# Minibinder design against an MmcQ/YjbR family DNA-binding protein

Target, an MmcQ/YjbR family DNA-binding protein: MTLFDRKTFDRVLGEWPGVRFVDQWDSHVAKVGDKVFAVLGEREDWRLVVKCSEESFEILTSLEGIAQAPYFAKRKWISIGDHSPLEQEELEHYVRRSYELVAAGLTKKLRGELGIVIDNAPRL

Starting binder: RFEYYPAPYFMLYMAILDLYEEEENVDENEIFDRMYEFYEDNGVDEDEFFDFLEDLAETLAEKGYASPALQAAIARAKAAIEEEAAQ

The predicted pose of the binder on its target:
């Protein structure tokens, strides 16, 4: 089973500090604090929506089945289809990166309260 | 509040929320462009879309993101759509 399976999605992401899930709009949404970092949807034009770095955006959107998330013209959010070439380990990496990028936008106080520790090494 | 809208509306909600969460001063044109692109792309019902825009404004206000730019963009989108429908 991959991250495109709801049970796998919840099991993997739910281990991370501060993660909560809510169902909205026929989609399964993962939040860190009060901010969304991943969306698991069932539409063809978006299956797994995550935030990514500018460098990762350029690389990933060149792959089949990965595109800029709809309406995020200036933001680095991508939609990963289940037919993309990413393996399970790669999917987990990029969802983890999304969690880190979004969590970095929380206040230092809130990260401390949630038990969130962000690795300070630059990464894609 | 958003449970009865078709799923594509969620991406528009997310995109506009992201503007407010990432920028100190959100530009009306940024908001309008996303609203109008969504309307053009999805072929949604006009009345449903207008109801959504009002619900969006209420939701953002509850989050502390209410601004003149949002209201101006909503008014502008409604006017543009109504003008197109009258042709």
């Amino acid at each position: 089973m991959t991250l495109f399976d709801r049970k796998t999605f919840d099991r993997v992401l739910g281990e991370w500090p501060g993660v909560r899930f809510v169902d909205q709009w026929d989609s399964h949404v993962a939040k860190v604090g009060d901010k969304v970092f991943a969306v698991l949807g069932e539409r063809e034009d978006w299956r797994l929506v995550v935030k990514c770095s500018e460098e990762s955006f350029e690389i990933l959107t060149s792959l089949e089945g990965i595109a800029q998330a709809p309406y995020f013209a200036k933001r680095k959010w991508i939609s990963i289809g289940d037919h993309s070439p990413l393996e399970q380990e790669e999917l987990e990496h990029y969802v983890r990166r999304s969690y880190e990028l979004v969590a970095a936008g929380l206040t230092k106080k809130l990260r401390g309260e949630l038990g969130i520790v962000i690795d300070n090494a630059p990464r894609l | 509040r958003f449970e009865y809208y078709p799923a594509p509306y969620f991406m528009l909600y997310m995109a506009i929320l992201d503007l407010y969460e990432e920028e100190e001063n959100v530009d009306e044109n940024e908001i309008f462009d996303r609203m109008y692109e969504f309307y053009e792309d999805n072929g949604v019902d006009e009345d449903e879309f207008f109801d959504f825009l009002e619900d969006l404004a209420e939701t953002l206000a509850e989050k502390g993101y209410a601004s003149p730019a949002l209201q101006a963009a909503i008014a502008r989108a409604k006017a543009a759509i109504e003008e197109e429908a009258a042709q």

All structures and effects on binding described here were computational predictions rather than measurements.

## Helix 1 and the target's aromatic patch

The predicted effect of the binder replacements M14L/L19F was better target engagement than in the starting sequence. In helix 1, M14 had rested against target V36, V39, F72 and W77, whereas L14 kept only F72. L19 had grazed target R75, and F19 found no stable partner. Nearby, binder L12 came to lie against target Y71, and binder R34 exchanged a hydrogen bond to that residue's backbone for packing against it. Leucine is less flexible than methionine and may have steadied the helix face, but the contacts did not explain the gain, and neither replacement was tested alone. This mutant became the parent sequence.

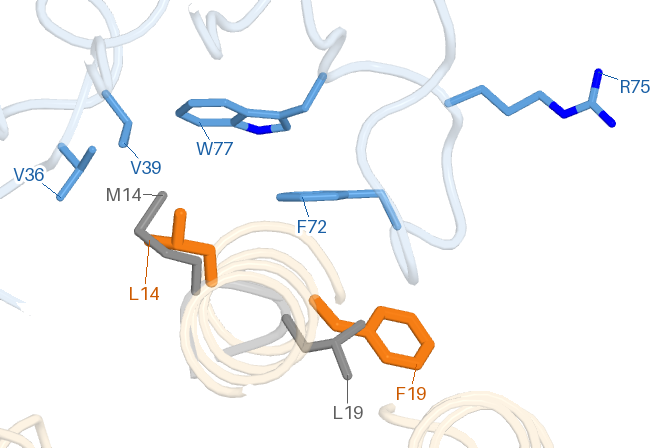
M14L/L19F with target V36, V39, F72, R75 and W77, showing old side chains in gray, new ones in orange and target residues in blue. Dashes in these pictures mark polar contacts in a single prediction; the text goes by what most predictions agree on, which may be fewer bonds.

The model suggested that A7P/A15G left affinity lower than that of the parent sequence. Binder A7, early in helix 1, had lightly brushed target W25, R43 and W46, while P7 lay against D26. Binder A15 had fitted against target Y71 and F72, which G15 only skimmed. Glycine removes a methyl group and favors a helix less than alanine does, so it may have loosened this patch, although the proline could also have contributed. The parent sequence was kept.

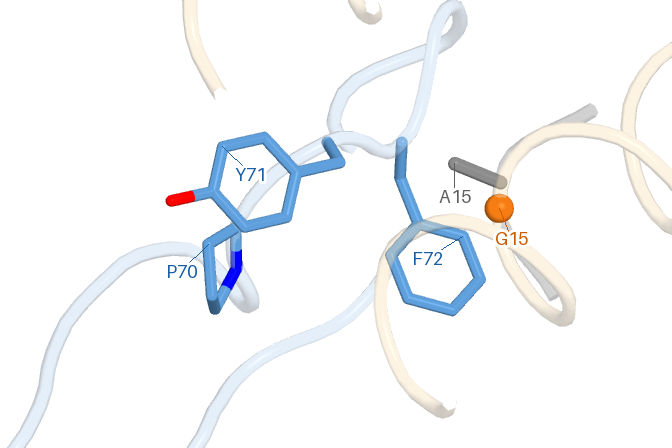
A15G with target P70, Y71 and F72.

When introduced into this binder, A7S/F38I severely impaired predicted binding. The mutant could not be placed reliably on the target, so no new contacts could be read. In the parent sequence, A7 made only glancing contacts, while F38 in helix 2 lay against target Y71. Isoleucine lacks a flat ring to set against a tyrosine, and serine adds polarity near the target's tryptophans. Either could have mattered, and both were dropped.

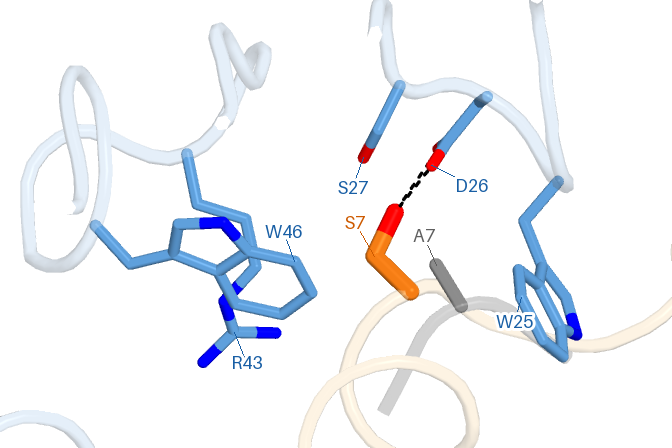
A7S with target W25, D26, S27, R43 and W46.

F10H/F38K appeared strongly detrimental to modelled binding and was discarded. Binder F10 had nestled among target Q24, W25, S27 and V29, and F38 had covered target Y71. The binding mode of the mutant was uncertain. A more polar ring at position 10 and a charge at 38 plausibly disturbed separate hydrophobic contacts at once.

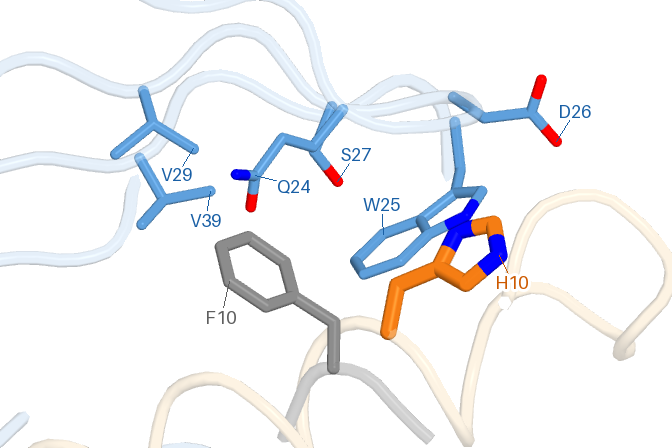
F10H with target Q24, W25, D26, S27, V29 and V39.

## The start of helix 1 and its contacts with helix 2 alongside

With A7R alone, predicted target engagement fell below that of the parent sequence. The arginine lay against target R43 and W46, which alanine had hardly reached. Binder E21 also gained contact with target K35, while binder L12 lost target Y71. A long cationic side chain beside another arginine may have cost more than the added packing returned. The binder kept A7.

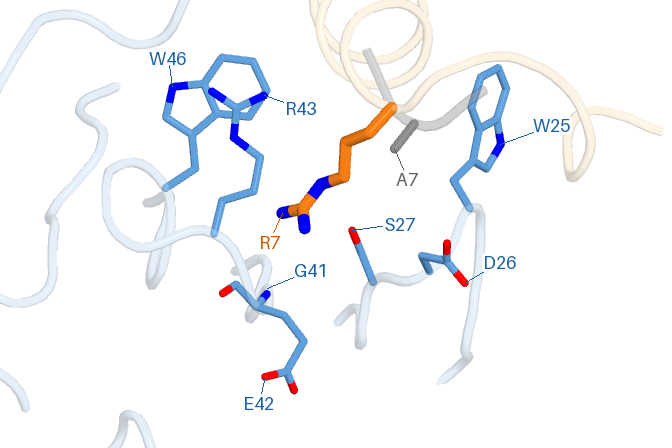
A7R with target W25, D26, S27, G41, E42, R43 and W46.

The model put the affinity of F10I/L14I about level with that of the parent sequence. Binder I10 retained target Q24, W25 and V29, gave up S27 and reached W46. Binder I14 held target F72 and added V36, and binder Y4 now touched target W25 and D26, hydrogen-bonding to the latter. Hydrophobic bulk therefore seemed to matter more here than a ring at position 10, though the replacements might have offset each other. With no clear gain, the parent sequence stayed.

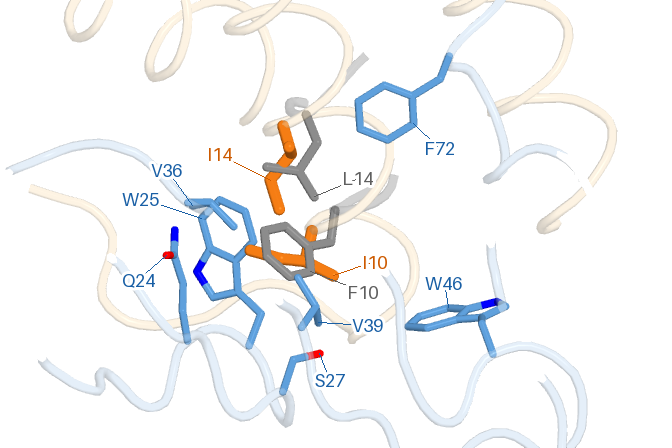
F10I/L14I with target Q24, W25, S27, V36, V39, W46 and F72.

Introducing A15G/F38W weakened predicted binding, and the mutant was set aside. Binder G15 again only skimmed target Y71 and F72, while W38 still met Y71 as phenylalanine had. Binder M11 and L12 both lost that tyrosine, and new contacts from binder D41 to it and from F19 to target K74 did not compensate. A missing methyl group and a larger ring may together have shifted Y71 away from helix 1.

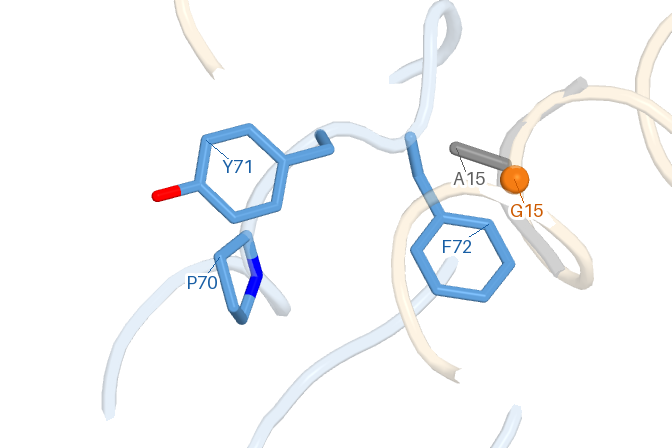
A15G with target P70, Y71 and F72.

E37I/F38N appeared detrimental in the predictions and was not retained. These neighboring helix 2 residues had both lain against target Y71, but the mutant's placement was too uncertain to assign contacts. Asparagine offers little nonpolar surface to a tyrosine ring, and added hydrophobicity at position 37 evidently did not make up for it, if it helped at all.

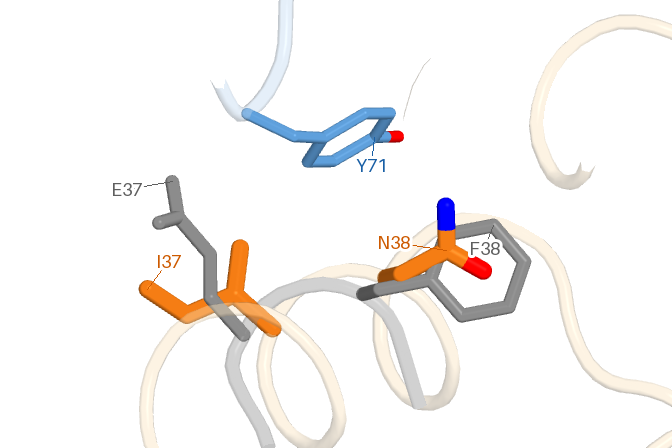
E37I/F38N with target Y71.

For A7R/E84L, computed target engagement was reduced relative to the parent sequence. This time binder R7 formed a salt bridge with target D45 and lay against W46, replacing the light contacts of alanine. Position 84, in helix 4, had no lasting target contact with either side chain. Binder E21 gained packing and a backbone hydrogen bond with target K35, but binder K63 moved close to the like-charged target K31. Arginine had now fared worse with different partners, so proximity to R43 was unlikely to be the whole explanation, and its bulk may have mattered too. Neither replacement was kept.

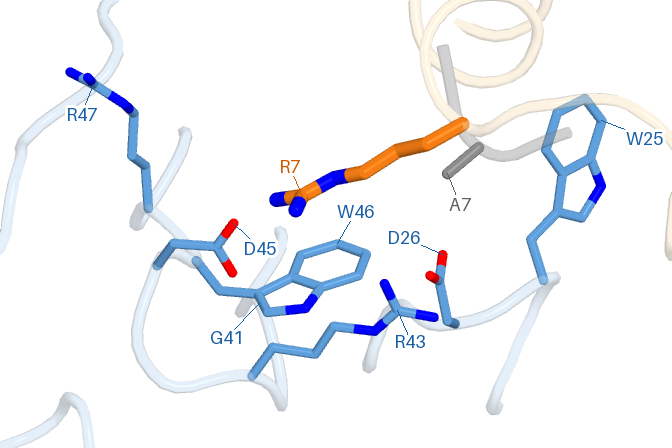
A7R with target W25, D26, G41, R43, D45, W46 and R47.

The model suggested that M11N/E21Y left affinity far lower than before, with no dependable bound arrangement. Binder M11 had lain across target P70 and Y71, a nonpolar surface likely to suit methionine better than a short amide. Binder E21 had only grazed target K35, but tyrosine there removed a negative charge near that lysine. The effects could not be separated, and the parent sequence stood.

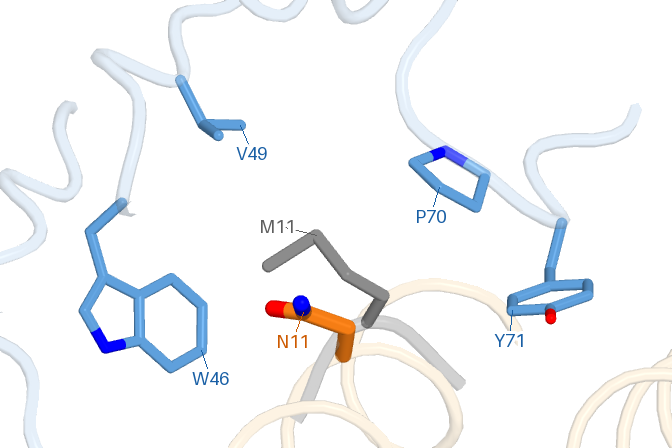
M11N, laid onto the pose of the parent sequence, with target W46, V49, P70 and Y71.

When introduced together, L12M/F38W sharply impaired predicted binding and were rejected. Binder L12 and F38 had approached target Y71 from helices 1 and 2, and the mutant had no well-defined position on the target. Both new side chains were hydrophobic, which suggested that shape around this tyrosine, or the fit between the helices, mattered as well as nonpolar character.

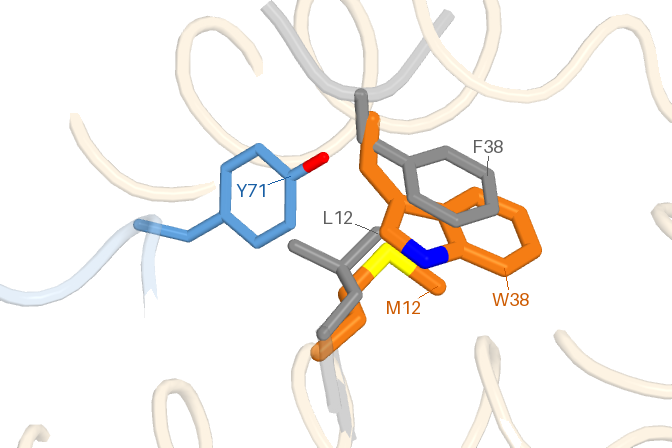
L12M/F38W with target Y71.

## The end of helix 1 and target K35, F72 and W77

D18V/P68E appeared strongly beneficial to predicted binding. Binder D18 had touched target F72 and hydrogen-bonded to W77, whereas V18 packed against V36, F72 and W77. Position 68, in helix 4, made no stable target contact before or after. Binder L14 reached target V39, and E21 gained packing and a backbone hydrogen bond with target K35, although L12 lost target Y71 and Y13 lost target W25. Valine probably avoided the cost of partly burying a carboxylate among hydrophobic residues, though this mutant alone could not establish that. It became the parent sequence.

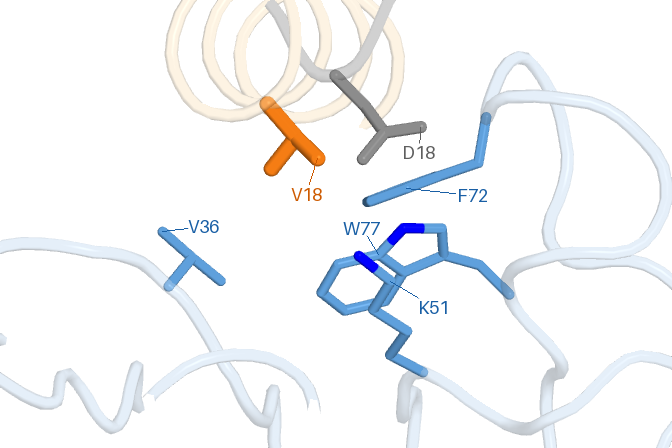
D18V with target V36, K51, F72 and W77.

The modelled effect of A7M/E21R was a steep drop in target engagement, and the mutant was abandoned. Binder A7 had only brushed target W25 and D26, but E21 now lay along target K35 and hydrogen-bonded to both it and the V36 backbone. No reliable complex emerged for the mutant. Arginine would have put a positive charge beside that lysine, and methionine may have crowded position 7.

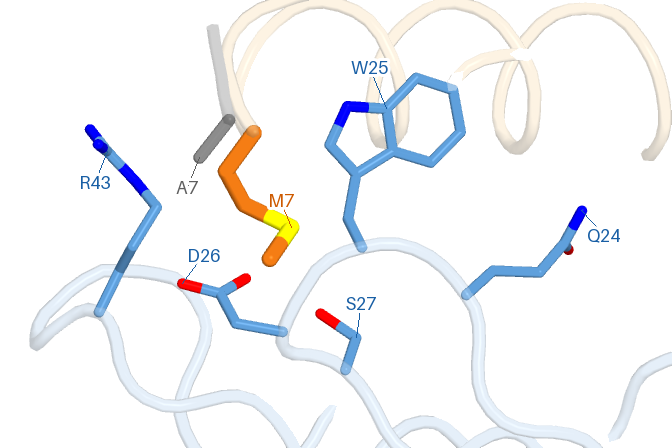
A7M, laid onto the pose of the parent sequence, with target Q24, W25, D26, S27 and R43.

According to the model, E22Q/F38V left affinity lower than that of the parent sequence. Binder E22 had formed a salt bridge with target K51 and a hydrogen bond to W77. Q22 instead hydrogen-bonded to K51 and the V36 backbone and touched V102. Binder V38 still met target Y71, and M11 gained target F72, but Y5 lost its backbone hydrogen bond to target W25. Losing the charge pair or shrinking the side chain at 38 could each have explained the decline. Neither replacement was carried forward.

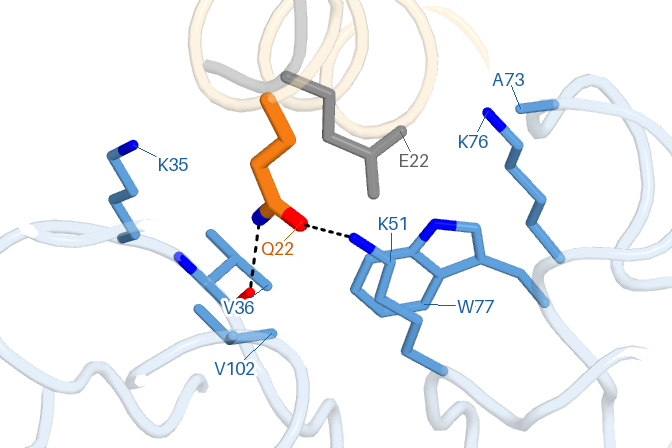
E22Q with target K35, V36, K51, A73, K76, W77 and V102.

Introduced alone, the reversion V18D greatly impaired predicted binding. Binder D18 kept target F72 but gave up V36 and W77. Binder L14 lost target V39, and Y5 and E21 lost their backbone hydrogen bonds to target W25 and K35. New packing by binder residues 7 to 9 against target W46, R43 and W25 did not compensate. Because E68 was still present, this mutant isolated position 18 and supported the inference that the site favored a nonpolar side chain. V18 was retained.

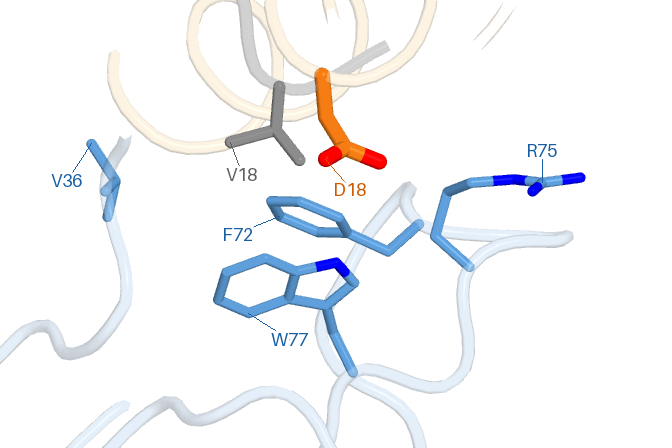
V18D with target V36, F72, R75 and W77.

M11W/E22Y appeared highly detrimental to computed binding. Binder W11 kept methionine's partners, target W46 and Y71, and added V49, A69 and P70. Binder Y22 lay against target K35, K51, W77 and V102 and hydrogen-bonded to the V36 backbone, but the K51 salt bridge was gone. So were the salt bridge from binder E23 to target K76 and the backbone bond from binder Y5 to target W25. The large rings may have pushed helix 1 out of its preferred seat despite touching more of the target. The parent sequence was unchanged.

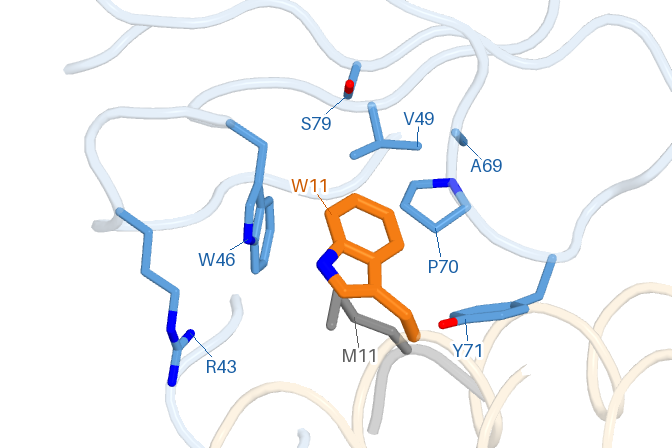
M11W with target R43, W46, V49, A69, P70, Y71 and S79.

## The N-terminal loop and the ends of the interface

With F2L, predicted target engagement was greatly improved relative to the parent sequence. Binder F2 had packed against target W25 and made a backbone hydrogen bond to it, and L2 kept only the packing. Binder E3 now lay against target Q24 and W25, and Y13 regained W25. Farther away, binder V18, F19 and E23 lost contacts with target V36, A73 and K76, respectively. The smaller side chain may have let the loop settle more closely around the tryptophan. This mutant became the parent sequence.

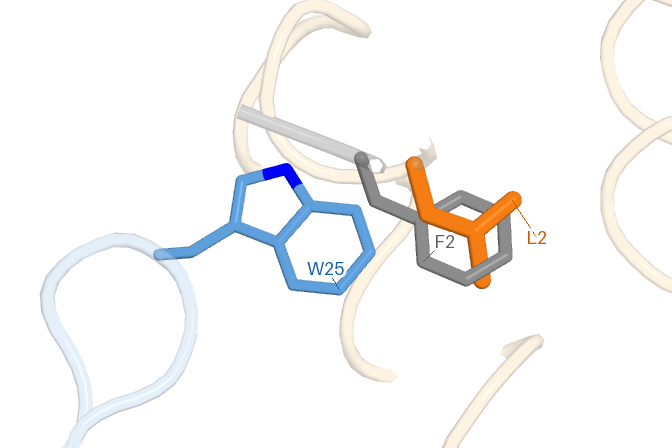
F2L with target W25.

The model suggested that E21Y/F38L left affinity much lower than before. Binder Y21 still lay against target K35 and hydrogen-bonded to the V36 backbone, but lacked glutamate's charge and the backbone bond to K35. Binder L38 remained against target Y71. Elsewhere, binder E3 lost target Q24 and W25 and F10 lost target W46, even as L2 gained a backbone bond to W25 and M11 reached target V49. The pattern suggested a shift across the interface that could not be assigned to either replacement, and both were dropped.

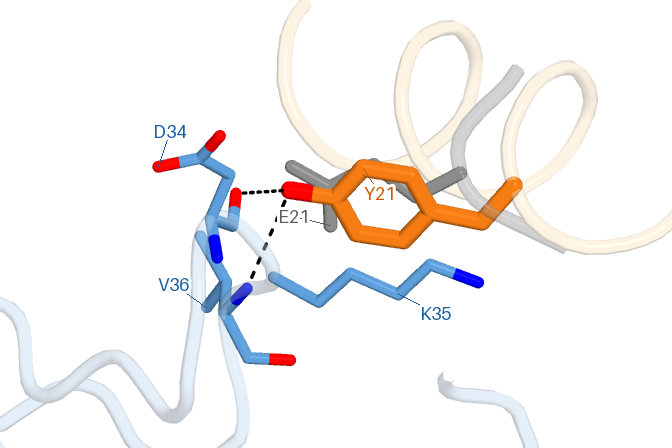
E21Y with target D34, K35 and V36.

## The resulting design and what the target favored

The best design carried F2L/M14L/D18V/L19F/P68E. It was predicted to bind far better than the starting binder, with a confidently modelled interface.

Its sequence: RLEYYPAPYFMLYLAILVFYEEEENVDENEIFDRMYEFYEDNGVDEDEFFDFLEDLAETLAEKGYASEALQAAIARAKAAIEEEAAQ

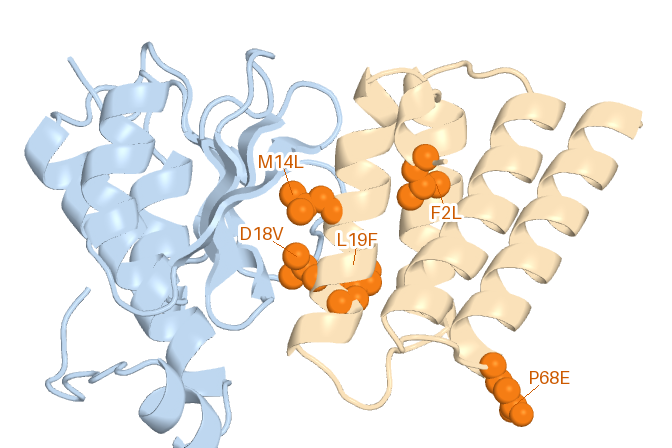
The whole final complex, with the target in pale blue, the binder in pale orange and side chains that differ from the start as orange spheres.

The predictions favored a nonpolar face on binder helix 1, made of F10, M11, L14, A15 and V18, laid across target W25, V29, V36, V39, W46, Y71, F72 and W77. The clearest preferences were for valine over aspartate at binder position 18 and leucine over phenylalanine at position 2, where L2, E3, Y5 and Y13 surrounded target W25. Isoleucines at 10 and 14 were tolerated together, while the separate contributions of L14, F19 and E68 remained unknown.

Around this core, the predictions favored keeping acidic binder residues, with E21 beside target K35, E22 paired with K51 and R75, and E23 and E30 also paired with R75. Helix 2 enclosed target Y71 through R34, E37, F38, D41 and N42. Every mutant that altered F38 fared worse, although each also carried another replacement.

The choice to avoid, on the computed evidence, was aspartate at binder position 18 or arginine at 7, where alanine remained the safest option. Paired replacements also argued, less firmly, against polar residues at 10 and 11, tryptophan at 11, glycine at 15 and loss of the negative charge at 21 or 22. Larger side chains that simply touched more of the target did not improve predicted binding.